Review of a minibinder against a histone H3 demethylase

The starting design is a 64-residue helical minibinder with no convincing modelled placement on its target, a vertebrate [histone H3]-trimethyl-L-lysine(27) demethylase, possibly represented by just one domain. All structures and outcomes here come from computation, and none from measurement.

Target sequence: PPHTPTPTLSPPHPAPLLSPLLVPCPCVRPAPRPRRALALGCGREGEERREREREGGGGGPASPCVANASLLSSLLLSSLPSRSRLFGFLRLHEDGARTKALLLKAVRCYESLILKAEGKVESDFFCQLGHFNLLLEDYPKALSAYQRYYSLQSDYWKNAAFLYGLGLVYFHYNAFQWAIKAFQEALYVDPSFCRAKEIHLRLGLMFKVNTDYESSLKHFQLALIDCNPCTLSNAEIQFHIAHLYEIQRKYHSAKEAYEQLLQIENLPAQVKATVLQQLGM

Starting binder sequence: GLREEYDSLDPEEQAEFIREAREQAYDEFDALYDLSDDDDPELREEITELAEAAFELIDDIENQ

Co-folded model of the target and the binder:
């Protein structure tokens, strides 16, 4: 796909509340209200569901992501290894190809349902469609779906997963001003968001490009604390921290950080080679 | 994600986790069926295939 610096659709104008330049993205409200069960394996579990509905908004203590996202999106996200490529969503070998086939089928189903329903579709469907296309790395379709969600959902700004997905789209298009704001609002709405580590990583990278080295360092450090999956290893994040010291001409701190990196067991060979080069070795 | 979360639970909590996942899957696919139309069997079959894939993923978690 082309990486166009300007998306086909203009970024929306900011909402007035909390983040004036917030731009909506996908997901997480509780699933649509229950309807009749599918023919697949019906059970008698409705009674216990009533008690869970009271707690569903923030997720139960044991399963926060399930309560806040479409199950299909959650299942597809959990079947993808965290070590996939840029943006970290899809691996195309082994289970990645199977997952890609399922995502393509889901997008086709959702697009057909949206056309057939002629405007009766709840806004969450566009949010979910945005997620599926984002996982497929079809950024134009993801952005289009997210824009539809934004226009239909008045409280889009409370949806951390939506803000996260939109931030990823803007990051892809190098629209860092918009990406930073989306990511910052996602963390404001849900500081424990399941992808907070990835958000901090990307904020660190963008602030580094914007020469805001204090904010960049802060976010890289926050990323190191978080144990959730991320597209870069902790060693790669630590390399970025060392490089931040170097470009600020804090050479003592940079040397110390690079030397500390070399002590890491199983350091990736490319990182090790780059560190040795920076140390003049 | 879901697999790591499941593995951290005791057996009673694991059974509840699977029950909730199945109920959410039923609710989501029922909503998709409600939006579909009886005169589009290809779309309904695609929704059914998605549902089967989703339940298979849930079963994979339970059987690990």
């Amino acid at each position: 796909p082309p990486h166009t610096p300007t998306p086909t659709l203009s970024p929306p104008h900011p909402a007035p509340l909390l983040s004036p330049l917030l731009v909506p993205c996908p997901c997480v409200r509780p699933a649509p209200r229950p309807r009749r069960a599918l023919a697949l394996g019906c059970g008698r579990e409705g009674e216990e569901r009533r008690e869970r509905e009271r707690e569903g908004g923030g997720g139960g203590p044991a399963s926060p992501c399930v309560a806040n996202a479409s199950l299909l999106s959650s299942l597809l996200l959990s079947s993808l290894p965290s070590r996939s490529r840029l943006f970290g969503f899809l691996r195309l070998h082994e289970d990645g190809a199977r997952t890609k086939a399922l995502l393509l089928k889901a997008v086709r189903c959702y697009e057909s349902l949206i056309l057939k329903a002629e405007g009766k579709v709840e806004s969450d469907f566009f949010c979910q469609l945005g997620h599926f296309n984002l996982l497929l790395e079809d950024y134009p379709k993801a952005l289009s779906a997210y824009q539809r969600y934004y226009s239909l959902q008045s409280d889009y700004w409370k949806n951390a997963a939506f803000l996260y997905g939109l931030g990823l789209v803007y990051f892809h298009y190098n629209a860092f001003q918009w990406a930073i704001k989306a990511f910052q609002e996602a963390l404001y709405v849900d500081p424990s968001f399941c992808r907070a580590k990835e958000i901090h990583l990307r904020l660190g990278l963008m602030f580094k490009v914007n020469t805001d080295y204090e904010s960049s360092l802060k976010h890289f450090q926050l990323a190191l604390i978080d144990c959730n999956p991320c597209t870069l290893s902790n060693a790669e994040i630590q390399f970025h921290i060392a490089h931040l010291y170097e470009i600020q001409r804090k050479y003592h701190s940079a040397k110390e950080a690079y030397e500390q990196l070399l002590q890491i067991e199983n350091l990736p060979a490319q990182v090790k080679a780059t560190v040795l080069q920076q140390l003049g070795m | 994600g879901l697999r790591e979360e499941y593995d951290s639970l005791d057996p009673e909590e694991q059974a509840e986790f699977i029950r909730e996942a199945r109920e959410q899957a039923y609710d989501e696919f029922d909503a998709l069926y409600d939006l579909s139309d009886d005169d589009d069997p290809e779309l309904r079959e695609e929704i059914t295939e998605l549902a089967e894939a989703a339940f298979e993923l849930i079963d994979d978690i339970e059987n690990q």

1. Glu46Asp shortens an acidic side chain in the binder's third helix, where no earlier contacts can be assigned. The variant is a better predicted binder and becomes the running best. Asp46 forms salt bridges with target Lys105 and Arg108 and packs against Lys105 and Cys109. The shorter side chain probably holds its charge in a better position between the two basic residues.

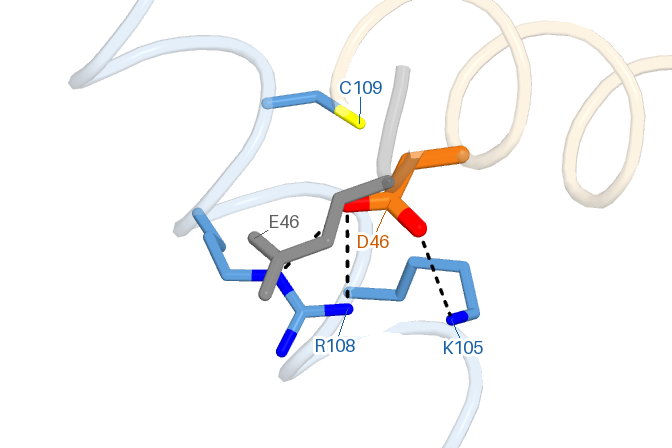
Glu46Asp beside target Lys105, Arg108 and Cys109, with the old side chain gray, the new one orange and target residues blue. The close-ups each come from a single predicted structure, whose polar contacts are dashed; the text counts only contacts that most of the models share.

2. Leu2Gly, Leu43Met and Ile61Val come together. Leu2 rests on target Ser74, Leu75 and Ser78, Leu43 on Cys109, Ser112, Leu113 and Lys116, and Ile61 grazes Leu75. The result is a poorer predicted binder and is set aside. It has no reliable placement. Removing the Leu2 side chain or putting flexible methionine at 43 could each loosen the packing, but their effects cannot be separated.

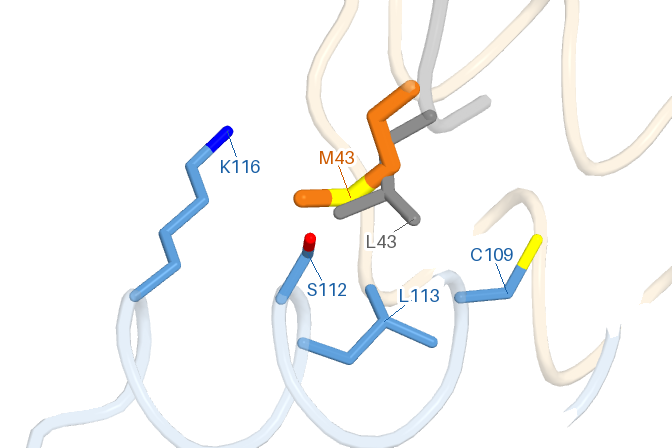
Leu43Met with target Cys109, Ser112, Leu113 and Lys116.

3. This variant combines Leu2Phe, Leu32Met and Ser36Ala. Leu2 lies on target Ser74, Leu75 and Ser78, Leu32 meets Tyr110, Leu113 and Phe125, and Ser36 brushes Leu113 and Lys116. A better predicted binder results, and all three mutations carry forward. Phe2 packs on target Leu71, Ser74 and Leu75, with a backbone hydrogen bond to Ser78. Met32 loses Phe125, and Ala36 remains peripheral. The ring's reach to Leu71 is a plausible, though unisolated, source of the gain.

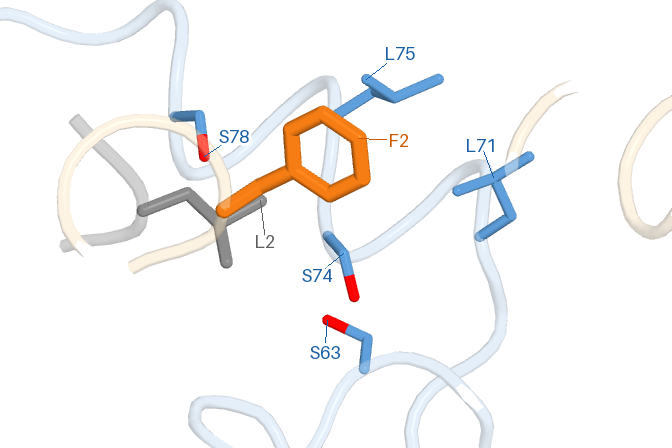
Leu2Phe with target Ser63, Leu71, Ser74, Leu75 and Ser78.

4. Ala21Met and Ala53Ile enlarge two alanines that touch target Leu71 and Leu102, respectively. The pair makes a poorer predicted binder, so the running best stands. Met21 only skims Leu71 and Leu75, while Ile53 still meets just Leu102. The binder shifts, gaining contacts with target Ala69 and Ser79 but losing the Phe2 hydrogen bond, Leu50's packing on target Lys105 and Glu56's salt bridge to target Arg98. In this setting the added bulk seems to displace more than it adds.

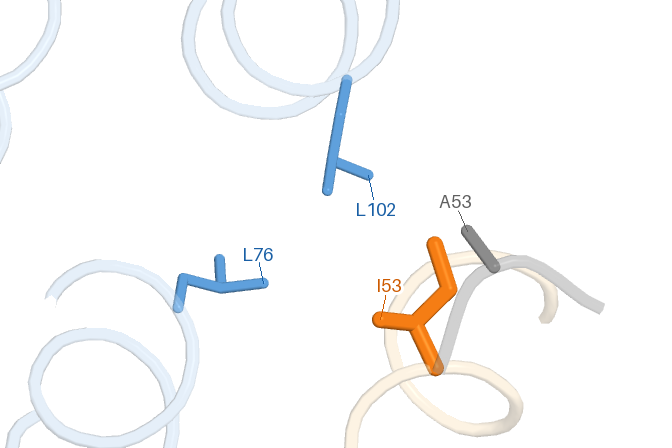
Ala53Ile with target Leu76 and Leu102.

5. Next come Arg3Phe, Glu5Ile and Leu50Ala. Arg3 makes a backbone hydrogen bond to target Ser78, Glu5 touches Cys65 and bonds to its backbone, and Leu50 lies against Lys105, Ala106 and Cys109. This is a far poorer predicted binder and is dropped. No dependable pose remains. Isoleucine cannot make glutamate's side-chain hydrogen bond, and alanine probably leaves a gap at 50; either could contribute.

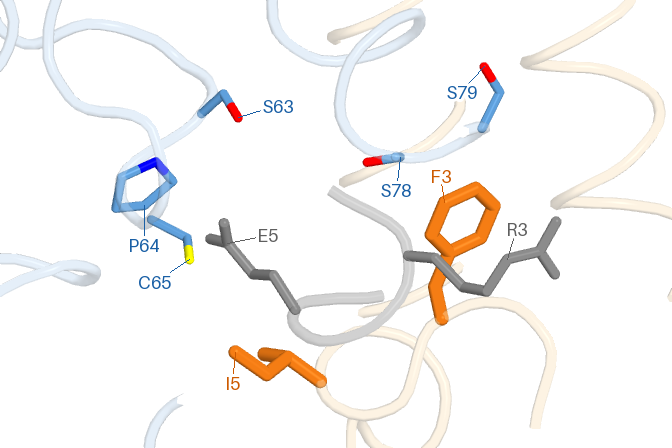
Glu5Ile and Arg3Phe laid onto the earlier design's pose, near target Ser63, Pro64, Cys65, Ser78 and Ser79.

6. Leu35Ile alone alters a second-helix residue that packs against target Ala117, Lys120 and Phe125. The variant is about as good a predicted binder as the running best, which stays. The pose moves, and Ile35 lies on target Leu113 and Phe125, apparently trading one set of nonpolar contacts for a comparable one.

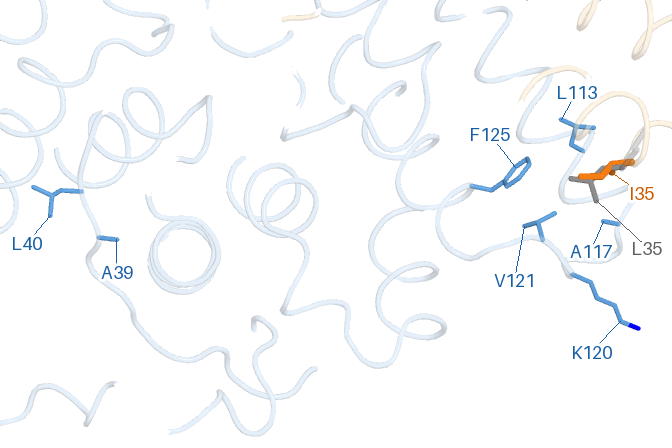
Leu35Ile with target Ala39, Leu40, Leu113, Ala117, Lys120, Val121 and Phe125.

7. Leu35Ile now accompanies Phe29Arg and Leu57Val. Leu35 again starts on target Ala117, Lys120 and Phe125, Phe29 has no lasting contact, and Leu57 touches Leu75. Together they give a better predicted binder, the new running best. In a shifted pose, Ile35 meets target Ala67, Leu113, Lys116 and Ala117, Val57 meets Leu75 and Ser79, and Arg29 grazes Leu72. The Phe2 hydrogen bond goes, but binder Glu28 gains packing on target Asn68 and Ala69 and a hydrogen bond to the Leu72 backbone. Since Leu35Ile alone changes little, the gain probably needs one or both companions.

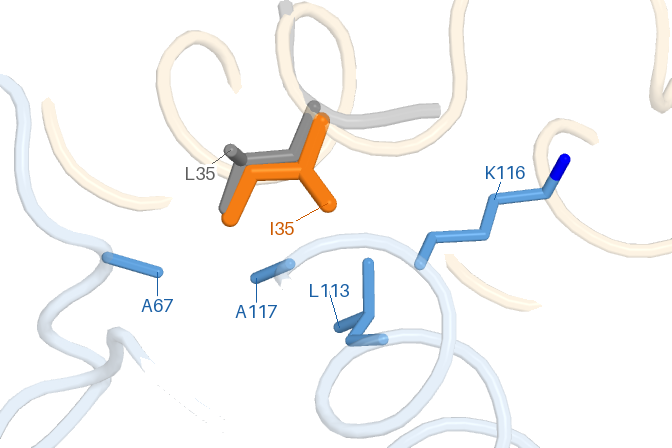
Leu35Ile with target Ala67, Leu113, Lys116 and Ala117, the old binder laid onto the new pose.

8. Ala21Met and Ala53Ile return on this altered background, where Ala21 has only a glancing contact with target Leu71 and Ala53 touches Leu102. The variant is a better predicted binder, and both mutations are kept. Met21 packs on target Leu71 and Leu75, and Ile53 spans Leu76 and Leu102. As the binder resettles, Phe2 gains target Ser74 and Ser78, while Ala54 loses Leu72. The contrast with variant 4 suggests that the intervening mutations let these larger side chains fit.

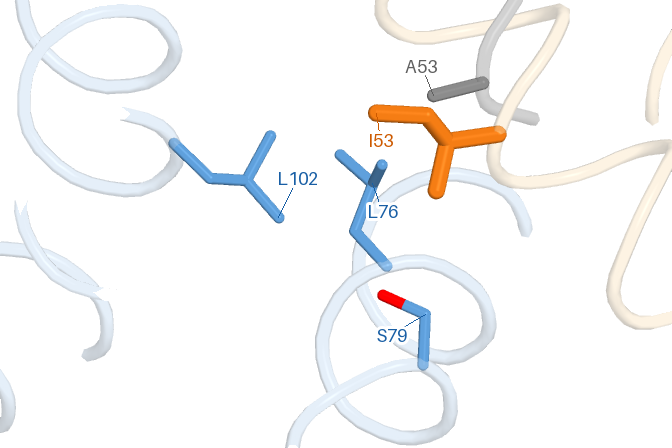
Ala53Ile with target Leu76, Ser79 and Leu102.

9. Ala36Trp and Ala54Phe introduce aromatic rings. Ala36 sits at the fringe of target Leu113 and Lys116, and Ala54 lies against Leu75. The outcome is a far poorer predicted binder, and neither is retained. The model finds no trustworthy placement, perhaps because at least one ring is too large for the space an alanine occupies.

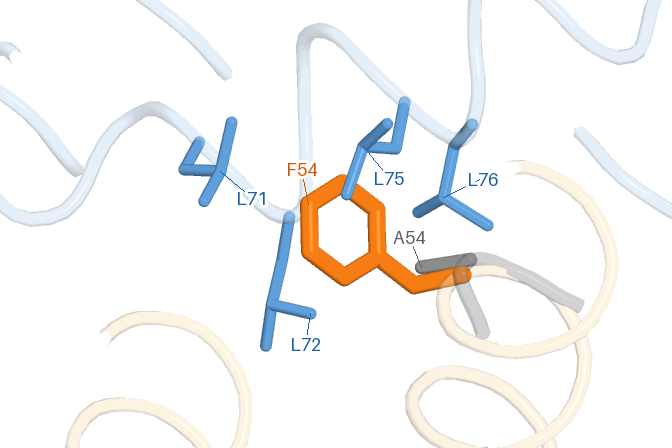
Ala54Phe laid onto the earlier design's pose, with target Leu71, Leu72, Leu75 and Leu76.

10. Glu28Phe replaces a residue that packs on target Asn68, Ala69, Leu71 and Leu72 and hydrogen-bonds to the backbone of both leucines. This single mutation yields a far poorer predicted binder and is discarded. Phe28 keeps three of those neighbours and reaches target Phe125, but cannot make the hydrogen bonds. The pose shifts, and binder Phe2, Met21 and Met32 lose target Ser78, Leu71 and Tyr110, respectively. The carboxylate probably anchors the binder by accepting bonds from exposed backbone NH groups.

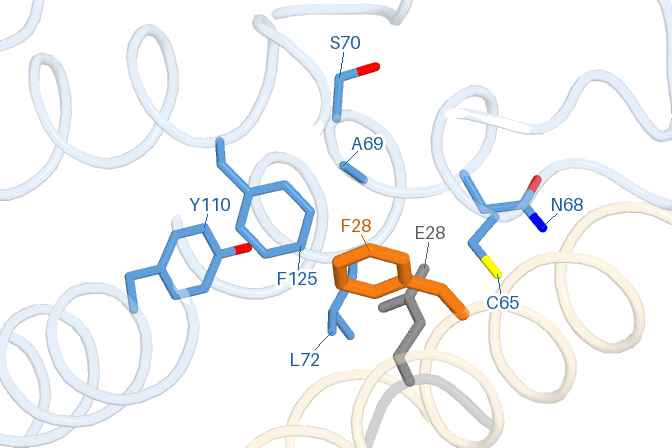
Glu28Phe with target Cys65, Asn68, Ala69, Ser70, Leu72, Tyr110 and Phe125.

11. Glu5Lys, Glu20Val and Ala36Gly affect two glutamates without steady target contacts and an alanine that skims target Leu113 and Lys116. The variant is a poorer predicted binder and goes no further. The new residues engage the target no more than the old. Binder Ala54 regains target Leu72, but Asp39 loses its salt bridge to Lys116. That loss may matter, as may the weaker helix preferences of valine and glycine.

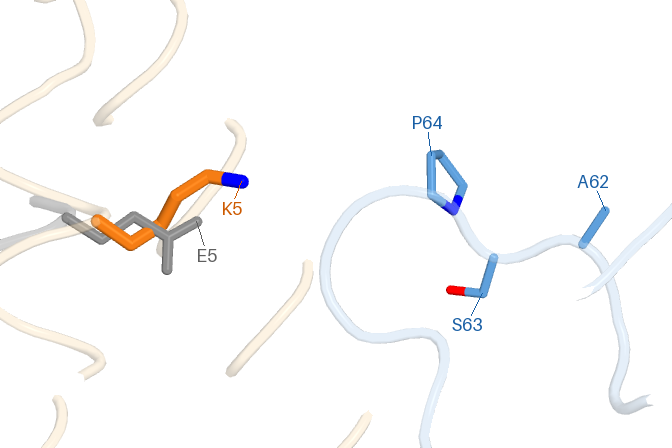
Glu5Lys near target Ala62, Ser63 and Pro64.

12. Phe2Leu, Ala54Leu and Ile58Val change three residues that share target Leu75, with Phe2 also covering Leu71, Ser74 and Ser78. They produce a far poorer predicted binder, leaving the running best in place. Leu2 keeps only Leu75, Val58 loses steady contact, and Leu54 spreads across Leu71, Leu72 and Leu75. The binder moves, parting Glu28 from target Ala69, and Leu50 and Ile53 from Leu76. Bulk at 54 may wedge the helices apart while the two smaller residues give up packing.

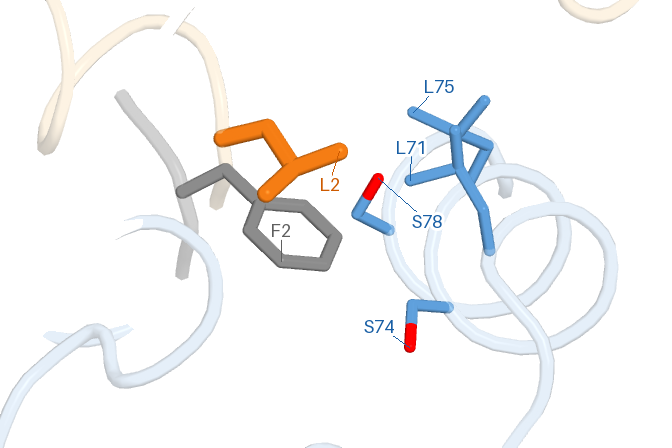
Phe2Leu with target Leu71, Ser74, Leu75 and Ser78.

13. Asp39Glu, Leu43Ile and Asp46Glu are chemically conservative. Asp39 pairs with target Lys116, Leu43 packs on Cys109, Ser112, Leu113 and Lys116, and Asp46 bridges Lys105 and Arg108 while touching Cys109. The combination is a far poorer predicted binder and is not kept. In the shifted pose, Glu39 has no stable partner, Ile43 loses Cys109, and Glu46 loses Lys105. Side-chain length and branching appear to matter here, consistent with variant 1 at position 46.

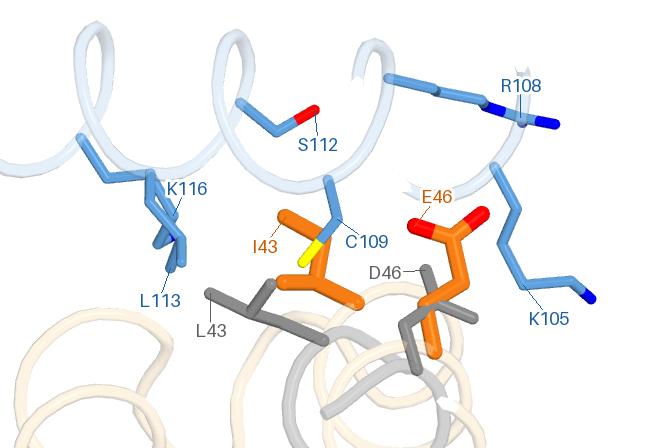
Leu43Ile and Asp46Glu with target Lys105, Arg108, Cys109, Ser112, Leu113 and Lys116.

14. Asp39Thr and Leu50Met replace the loop aspartate paired with target Lys116 and the leucine nestled among target Leu76, Lys105, Ala106 and Cys109. What emerges is a far poorer predicted binder, and the running best is unchanged. The variant lacks a credible pose. Threonine cannot form the salt bridge, and methionine may fit less snugly than leucine, but neither is tested alone.

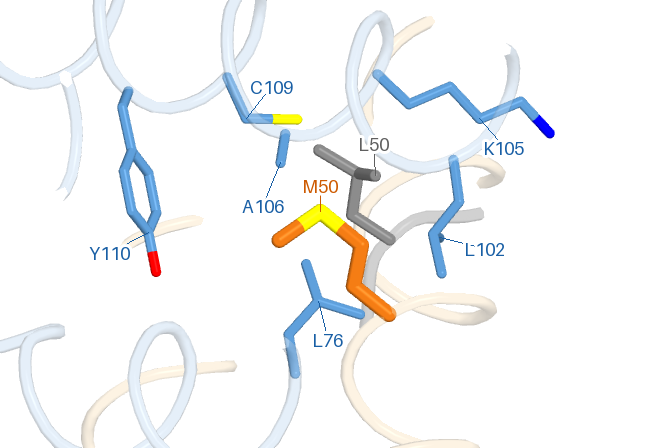
Leu50Met with target Leu76, Leu102, Lys105, Ala106, Cys109 and Tyr110.

15. Ala31Gly, Asp37Gly and Glu49Asp change two residues with no persistent target contact and one that forms a salt bridge with target Lys105. The variant is a better predicted binder and becomes the running best. Asp49 keeps the bridge and also packs against Lys105. Neither glycine makes steady contact, but the pose adjusts and binder Ala36 gains a backbone hydrogen bond to target Lys116. Closer charge pairing or a more pliable loop could explain the gain.

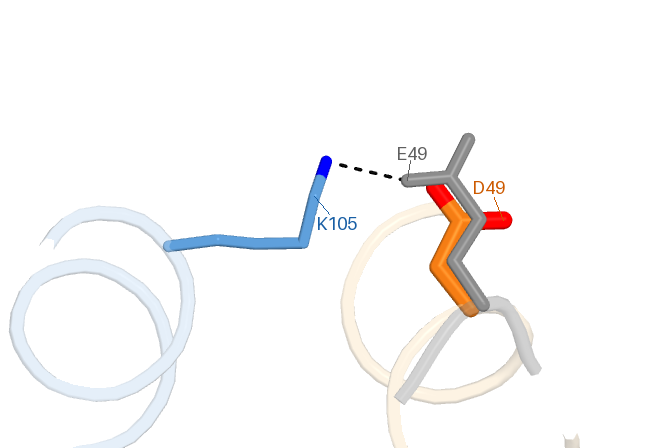
Glu49Asp with target Lys105.

Variant 15 is the best overall, a far better predicted binder than the start, with a confidently modelled interface. It carries the mutations from variants 1, 3, 7, 8 and 15.

Final binder sequence: GFREEYDSLDPEEQAEFIREMREQAYDERDGMYDIAGDDDPELREDITDLAEIAFEVIDDIENQ

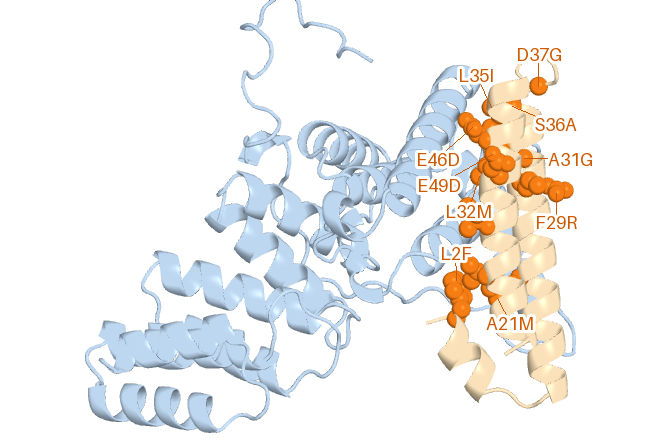
The final complex, with the target pale blue, the binder pale orange and side chains that differ from the start shown as orange spheres.

The predictions favor a binder that covers the target's Leu71, Leu72, Leu75, Leu76 and Leu102 with well-fitted nonpolar side chains: an aromatic ring at binder position 2, Met21, Ile53, Val57 and Ile58, with a small alanine at 54. Met21 and Ile53 help only on a suitable background. Along the target helix from Lys105 to Ala117, the predictions favor leucines at binder 43 and 50, joined by Met32 and Ile35.

Acidic residues complete the modelled interface. Binder Glu28 bonds to the backbone of target Leu71 and Leu72, Asp46 pairs with Lys105 and Arg108, Asp49 with Lys105, and Asp39 and Asp40 with Lys116. Single mutations directly support glutamate over phenylalanine at 28 and aspartate over glutamate at 46. Grouped mutations, with less certainty about each position, argue against bulky residues at 54, tryptophan at 36, a smaller residue at 2, and even conservative replacements of Asp39, Leu43 or Leu50.